Side-chain changes in a minibinder against a Methanohalophilus UspA domain protein

The site on this UspA domain protein from Methanohalophilus posed a mixed chemical problem: a strand edge offered backbone hydrogen bonds, while the flanking helices and loops set nonpolar side chains among charged ones. All structures and outcomes here were computed from models of the interface, and none was measured.

Target sequence: MKDITYRNILVPIDETKLSKKVIDNALHIASVENGRIIIIYVEEPGNLKSFPDEFHEKLANLFIKSIEANLEYAAKQAEIQGIAIHTQVVESRNPGREIIKIAQENKIDLTVMGTESLRSDPFGSLTRWLIAADIGPVLVITSDD

Starting 64-residue binder: MSEDEDFIVVLVVDKEGNIDLIDEEDLPKLRDYDDDDRIMFLYVRGKDEEEIRRAFLKFAKIIQ

Here is the predicted structure of the unmutated complex.
Amino acid sequence: MKDITYRNILVPIDETKLSKKVIDNALHIASVENGRIIIIYVEEPGNLKSFPDEFHEKLANLFIKSIEANLEYAAKQAEIQGIAIHTQVVESRNPGREIIKIAQENKIDLTVMGTESLRSDPFGSLTRWLIAADIGPVLVITSDD
Amino acid sequence: MSEDEDFIVVLVVDKEGNIDLIDEEDLPKLRDYDDDDRIMFLYVRGKDEEEIRRAFLKFAKIIQ
Repeated sequence: MKDITYRNILVPIDETKLSKKVIDNALHIASVENGRIIIIYVEEPGNLKSFPDEFHEKLANLFIKSIEANLEYAAKQAEIQGIAIHTQVVESRNPGREIIKIAQENKIDLTVMGTESLRSDPFGSLTRWLIAADIGPVLVITSDD
Repeated sequence: MSEDEDFIVVLVVDKEGNIDLIDEEDLPKLRDYDDDDRIMFLYVRGKDEEEIRRAFLKFAKIIQ
């Protein structure tokens, strides 16, 4: 008989403000479970290609500042709550594969992530990848807007 | 190997704390639930029904 725990929690984040809500939920679970969290941001090369070139430097700076703010938020909240945290920023052409690798290496038993909308595909392709990889339960947090 | 029961079940928590369960064949109905009424979804893939139920019960206790 296998005990269910949510003590090794993976938290993929991005540059959006939804990531703070995702972090809040992960910290709550870790607090109740006496667990730890691993925050990961996977930067995909070429993520700005859809924008005109003259905006790339400004957008890159905004993304960097937003990611740093979310990482700093997570670290401060974890410290306040006495929750063990590790943060990791990696670059990969395949974010899903990188997340799966890290989840397996760290014996993750819960992944907490966000989605901006459920209208077109309530799972999103990344969520489906993670479920198919059988790395454990996936908690999806939605945006209010 | 019989590790996968191929069950994907979603526990849905709305903003009032009500809990609903949606199994894999009903997943397309999630589009009908996402307008302002839901705040989180726990997706569980399990090997058997008992393991899935225990994961859900544990999670439900954590969030309330």

Initially, the binder's third strand paired with target Val138, Val140 and Thr142. Its first helix lay against target Pro122 and Phe123, and its second reached target Tyr6 and the helix bearing Ile29. Each candidate changed the incumbent, the best binder up to that point.

Arg45Tyr diminished predicted affinity versus the starting design. In the binder's third strand, arginine had hydrogen-bonded to the backbone of target Ile131 and rested against Asp134. Tyrosine probably could not reproduce that flexible reach, though the candidate could not be placed reliably enough to tell.

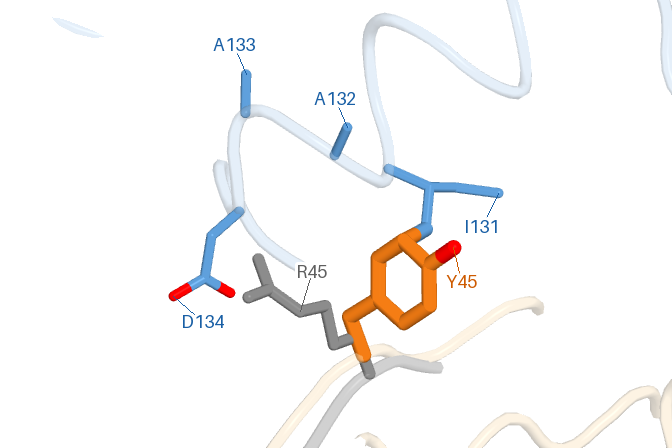
Arg45Tyr, with the old side chain gray, the new one orange, and target Ile131, Ala132, Ala133 and Asp134 blue. These views use one predicted model apiece and draw its polar contacts as dashes; only those that persist from model to model count as bonds in the text.

Predicted binding, given Arg45Ile, dropped. Isoleucine has no side-chain donor for the backbone of target Ile131, which may explain the loss. The modelled complex was uncertain, and the starting design remained the incumbent.

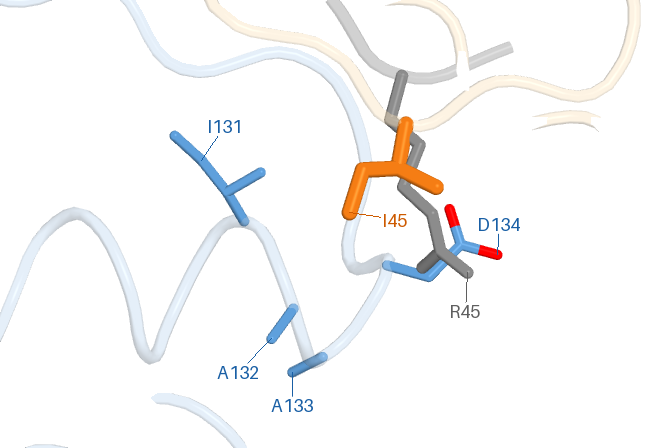
Arg45Ile beside target Ile131, Ala132, Ala133 and Asp134.

Applied to the incumbent, Ala55Lys favored modelled binding and was kept. In the second helix, alanine had made a backbone hydrogen bond to target Tyr6; lysine instead lay against target Ile4, plausibly using its long hydrocarbon stem. Elsewhere, binder Glu24 gained contact with target Phe123, while binder Arg45 and Phe59 lost their packing against target Asp134 and Tyr6, respectively, so the benefit may not have been purely local.

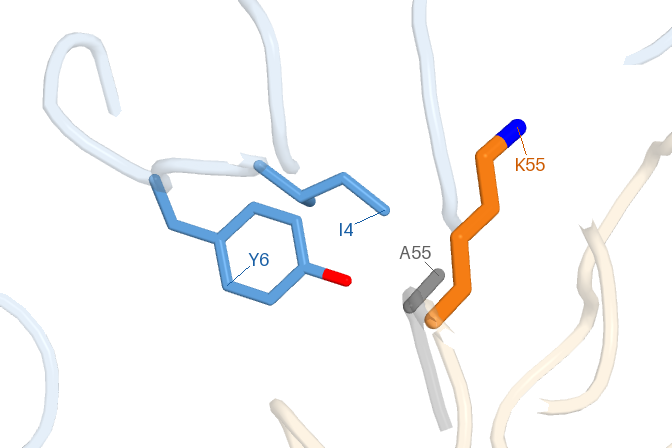
Ala55Lys with target Ile4 and Tyr6.

Asp35Pro left predicted affinity greatly diminished. This binder loop aspartate had no persistent target contact, and the candidate had no dependable placement, so contacts did not explain the result. Proline may have restricted the loop's backbone unfavorably.

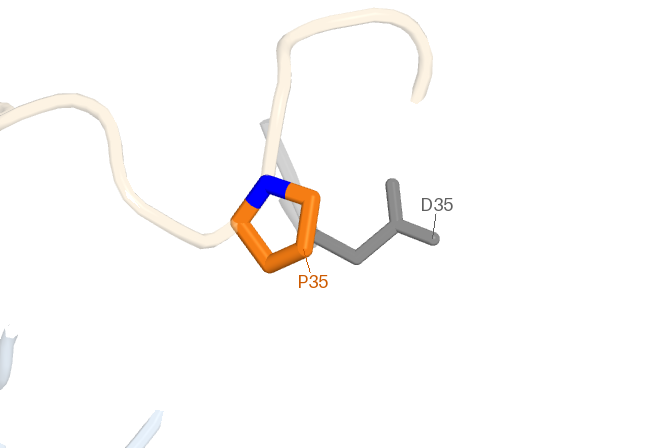
Asp35Pro laid onto the earlier design's pose, with no target residue near enough to draw.

With Ile63Val, computed binding fell. This second-helix isoleucine had not consistently touched the target, and the candidate's position was unresolved. An effect on the binder's own packing was possible, but the contacts offered no explanation.

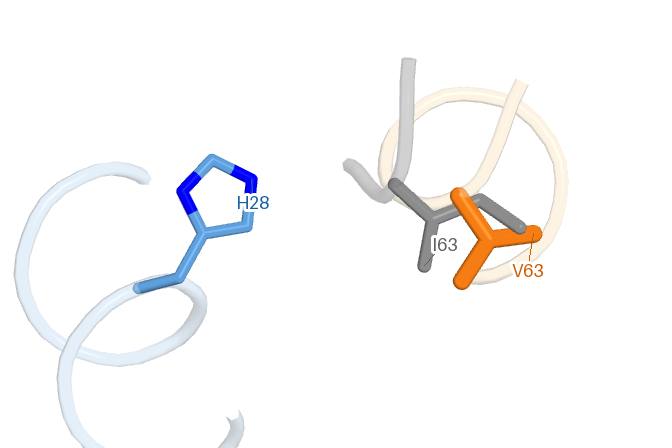
Ile63Val near target His28.

Ile62Val disfavored binding in the prediction. From the second helix, isoleucine had nestled among target Tyr6, Ile29, Val32 and Glu33, with a backbone hydrogen bond to His28. Valine is one carbon smaller and less suited to helices, so it may have filled this patch poorly, although no trustworthy complex emerged to confirm that.

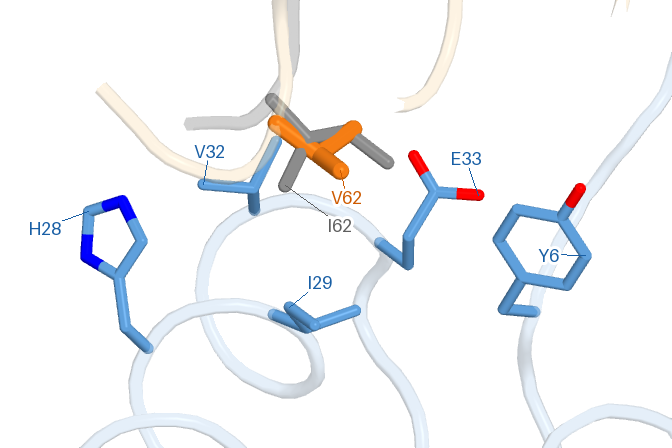
Ile62Val among target Tyr6, His28, Ile29, Val32 and Glu33.

After Arg45Leu, expected affinity was far below the incumbent's. Arginine by then hydrogen-bonded to the backbones of both target Ile131 and Ala132, besides leaning on Ile131. The candidate's geometry was uncertain, but leucine could supply neither bond, again suggesting a need for arginine's polar tip.

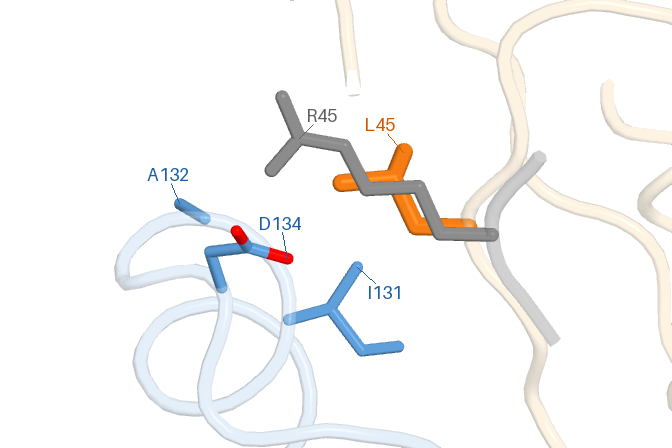
Arg45Leu beside target Ile131, Ala132 and Asp134.

Given Glu24Arg, Asp34Glu and Met40Leu together, predicted binding dropped sharply. Binder loop residues Glu24 and Asp34 had formed salt bridges with target Arg128 and Arg119, respectively, and Glu24 also touched target Phe123. Met40, in the binder's third strand, had met target Ile141. Reversing a charge near an arginine could have been costly, but with combined changes and no reliable complex, the cause stayed open.

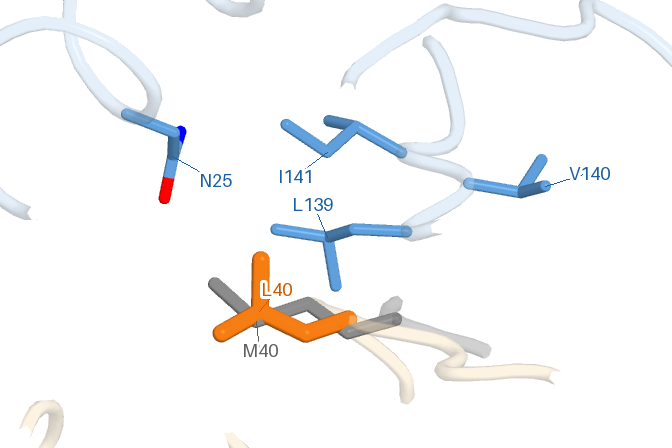
Met40Leu with target Asn25, Leu139, Val140 and Ile141.

Tyr43Phe favored computed binding and was carried forward. This third-strand tyrosine had hydrogen-bonded to the backbone of target Pro122 and contacted Thr127, Ile131, Val138 and Val140. Phenylalanine gave up that bond and the Val138 packing, but added packing against target Pro122 and Phe123 and preserved the backbone pairing with Val138. The largely nonpolar pocket apparently suited a ring without a hydroxyl.

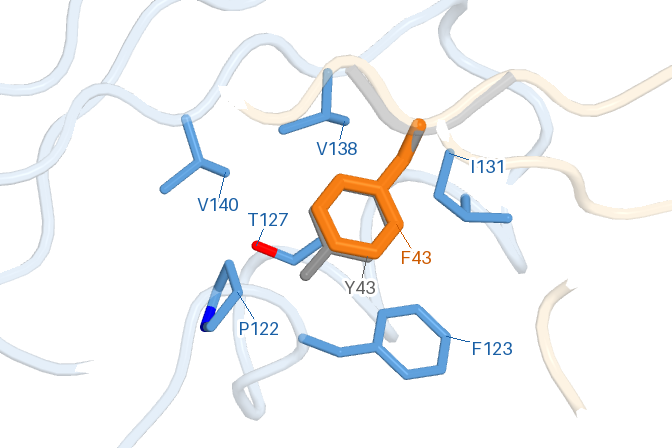
Tyr43Phe among target Pro122, Phe123, Thr127, Ile131, Val138 and Val140.

Phe43Ala diminished predicted affinity against the new incumbent. Alanine still paired with target Val138 and touched Phe123 and Ile131, but no longer reached Pro122, Thr127 or Val140. Other binder residues gained contacts around target Leu118, Arg119 and Pro122 and lost some with Phe123 and Thr142. That rearrangement seemingly could not make up for the missing ring, so phenylalanine stayed.

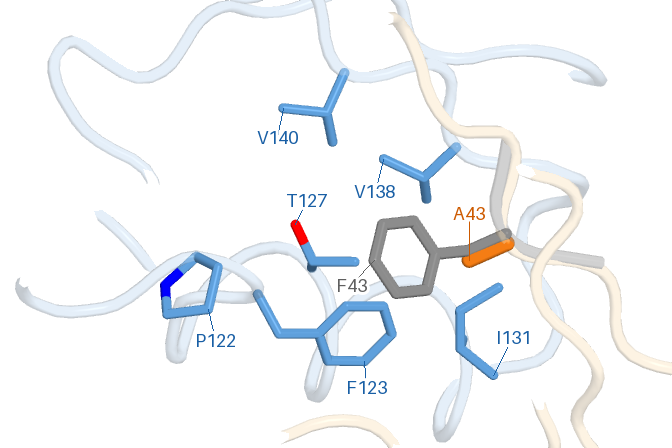
Phe43Ala with target Pro122, Phe123, Thr127, Ile131, Val138 and Val140.

Modelled binding, given Phe41Arg and Arg45Ala, fell steeply. Binder Phe41 had lain against target Pro122 and Thr142 while pairing with Val140. The changes put a charge in that ring's place and removed the side chain that bonded to target Ile131 and Ala132. Either could have hurt, and the candidate found no convincing docked arrangement.

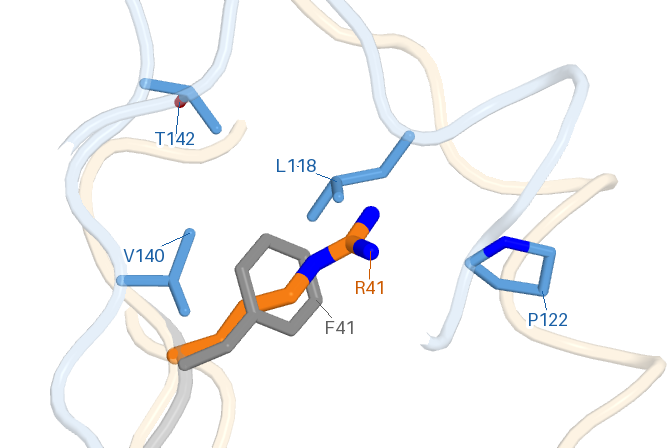
Phe41Arg near target Leu118, Pro122, Val140 and Thr142.

Applied to the incumbent, Leu42Phe favored predicted binding and was adopted. Leucine in the third strand had contacted only target Leu139, whereas phenylalanine spanned Tyr6, Pro137 and Leu139. The broader ring probably buried more nonpolar surface, outweighing the loss of binder Glu24's contact with target Phe123.

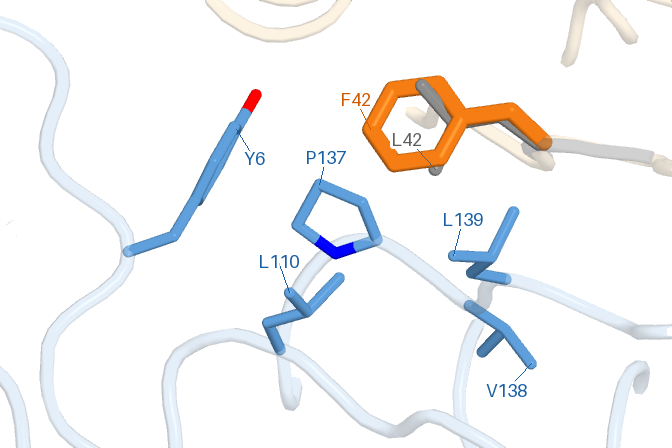
Leu42Phe beside target Tyr6, Leu110, Pro137, Val138 and Leu139.

Met1Phe, Arg38Val and Lys58Arg together improved computed affinity, and all were kept. At the binder's terminus, phenylalanine just grazed target Ala132, where methionine had made no lasting contact. Loop position 38 retained its backbone hydrogen bond to target Thr142. In the second helix, Arg58 preserved lysine's salt bridge with target Glu33 and its packing against Ile4 and Tyr6, adding a hydrogen bond to the Ile4 backbone. Binder Met40 lost contact with target Ile141. The added bond may have helped, but no change was tested alone.

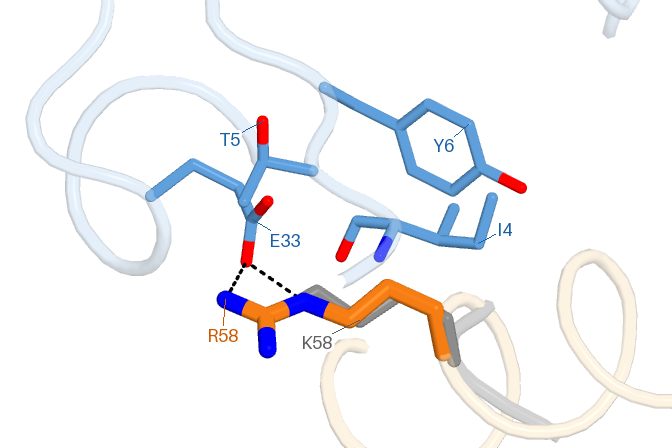
Lys58Arg with target Ile4, Thr5, Tyr6 and Glu33.

With Phe41Tyr, expected binding stayed about level, and the incumbent stood. Tyrosine maintained the contacts with target Pro122 and Thr142 and the backbone pairing with Val140, adding some packing against Val140. This strand position appeared to tolerate a hydroxyl without profiting from it.

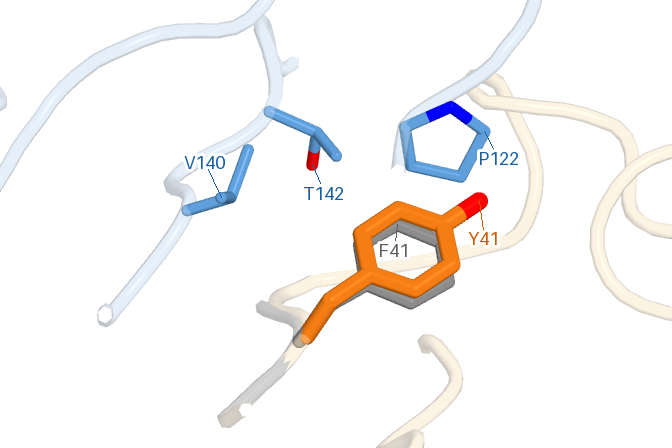
Phe41Tyr beside target Pro122, Val140 and Thr142.

Applied together, Asp35Leu and Ile39Glu favored modelled binding and entered the incumbent. The loop aspartate had only brushed target Thr142 and Ser143, while leucine settled against Ser120. On the third strand, Glu39 kept the backbone bonds to target Thr142 and added a salt bridge with Lys21, despite lying near the like-charged Asp144. Binder Lys15 also gained a hydrogen bond to the backbone of target Ser143. The charge pairing, the packing and this bond could each have contributed.

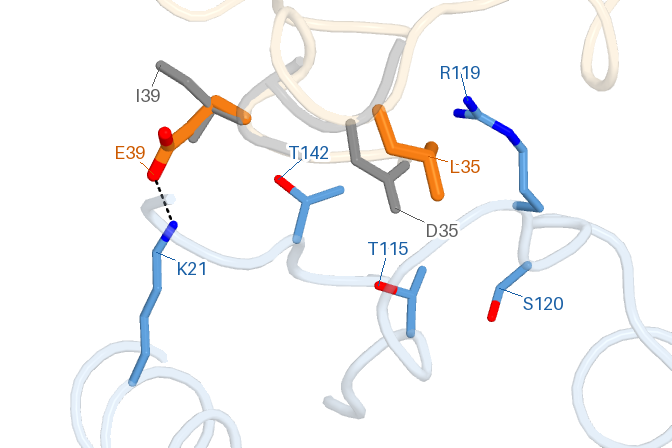
Ile39Glu and Asp35Leu with target Lys21, Thr115, Arg119, Ser120 and Thr142.

Val38Gln roughly retained the incumbent's predicted affinity and was not adopted. Glutamine kept the backbone bond to target Thr142 but lost valine's packing there. Meanwhile, binder Leu30 gained contact with target Phe123, and binder Leu35 with target Thr115 and Pro122. These shifts may have balanced, or this loop side chain may have mattered little.

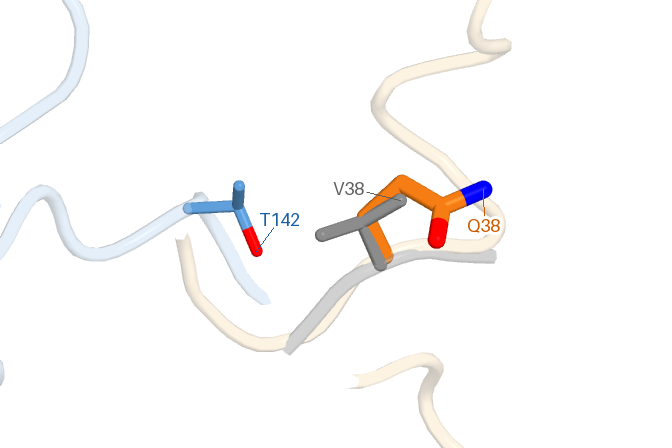
Val38Gln next to target Thr142.

Computed binding, given Phe42Asn, dropped heavily. Asparagine touched only target Leu139, abandoning the ring's contacts with Tyr6 and Pro137. Binder Val38 also lost its packing against target Thr142, although binder Lys15 gained a salt bridge with target Asp144. As with the earlier leucine comparison, this suggested that the patch rewarded a broad nonpolar side chain.

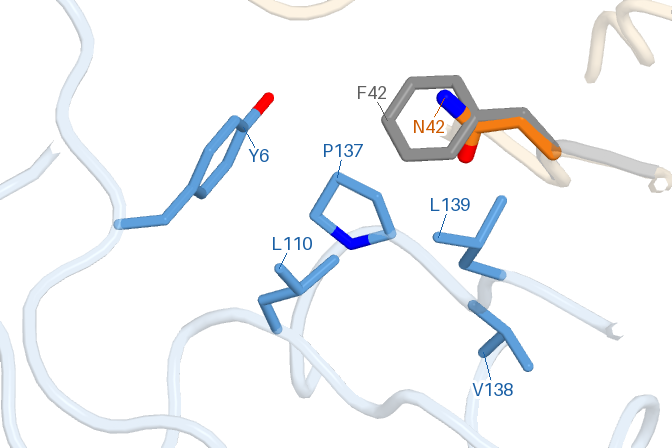
Phe42Asn among target Tyr6, Leu110, Pro137, Val138 and Leu139.

The best design overall carried Met1Phe, Asp35Leu, Arg38Val, Ile39Glu, Leu42Phe, Tyr43Phe, Ala55Lys and Lys58Arg. Its predicted binding was far better than the starting design's, and its interface was modelled with confidence.

Final sequence: FSEDEDFIVVLVVDKEGNIDLIDEEDLPKLRDYDLDDVEMFFFVRGKDEEEIRRKFLRFAKIIQ

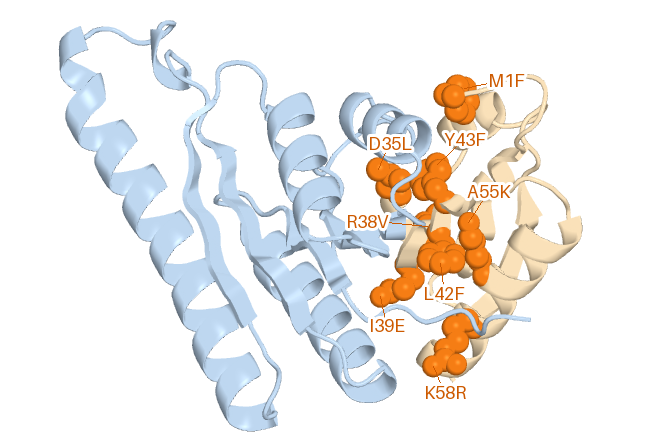
The final complex, with the target pale blue, the binder pale orange, and side chains that differ from the start as orange spheres.

The predictions favored a binder strand paired with target Val138, Val140 and Thr142 and bearing a run of aromatic side chains: phenylalanine or tyrosine at 41, and phenylalanine at 42 and 43. They favored Arg45 on that strand for reaching the backbone of target Ile131 and Ala132. On the binder's second helix, they preferred Lys55 against target Ile4 and Ile62 against the patch around target Ile29. Binder Arg58 near target Glu33, binder Glu39 near target Lys21 and binder Leu35 near target Ser120 were supported only as parts of combined changes.

The predictions disfavored alanine at binder position 43, asparagine at 42, every tested replacement of Arg45, valine at 62 or 63, and proline at 35. Combinations placing arginine at 24 or 41 also fared poorly. Overall, the models favored intact strand pairing, nonpolar patches covered by side chains large enough to span them, and charged groups within reach of a complementary partner.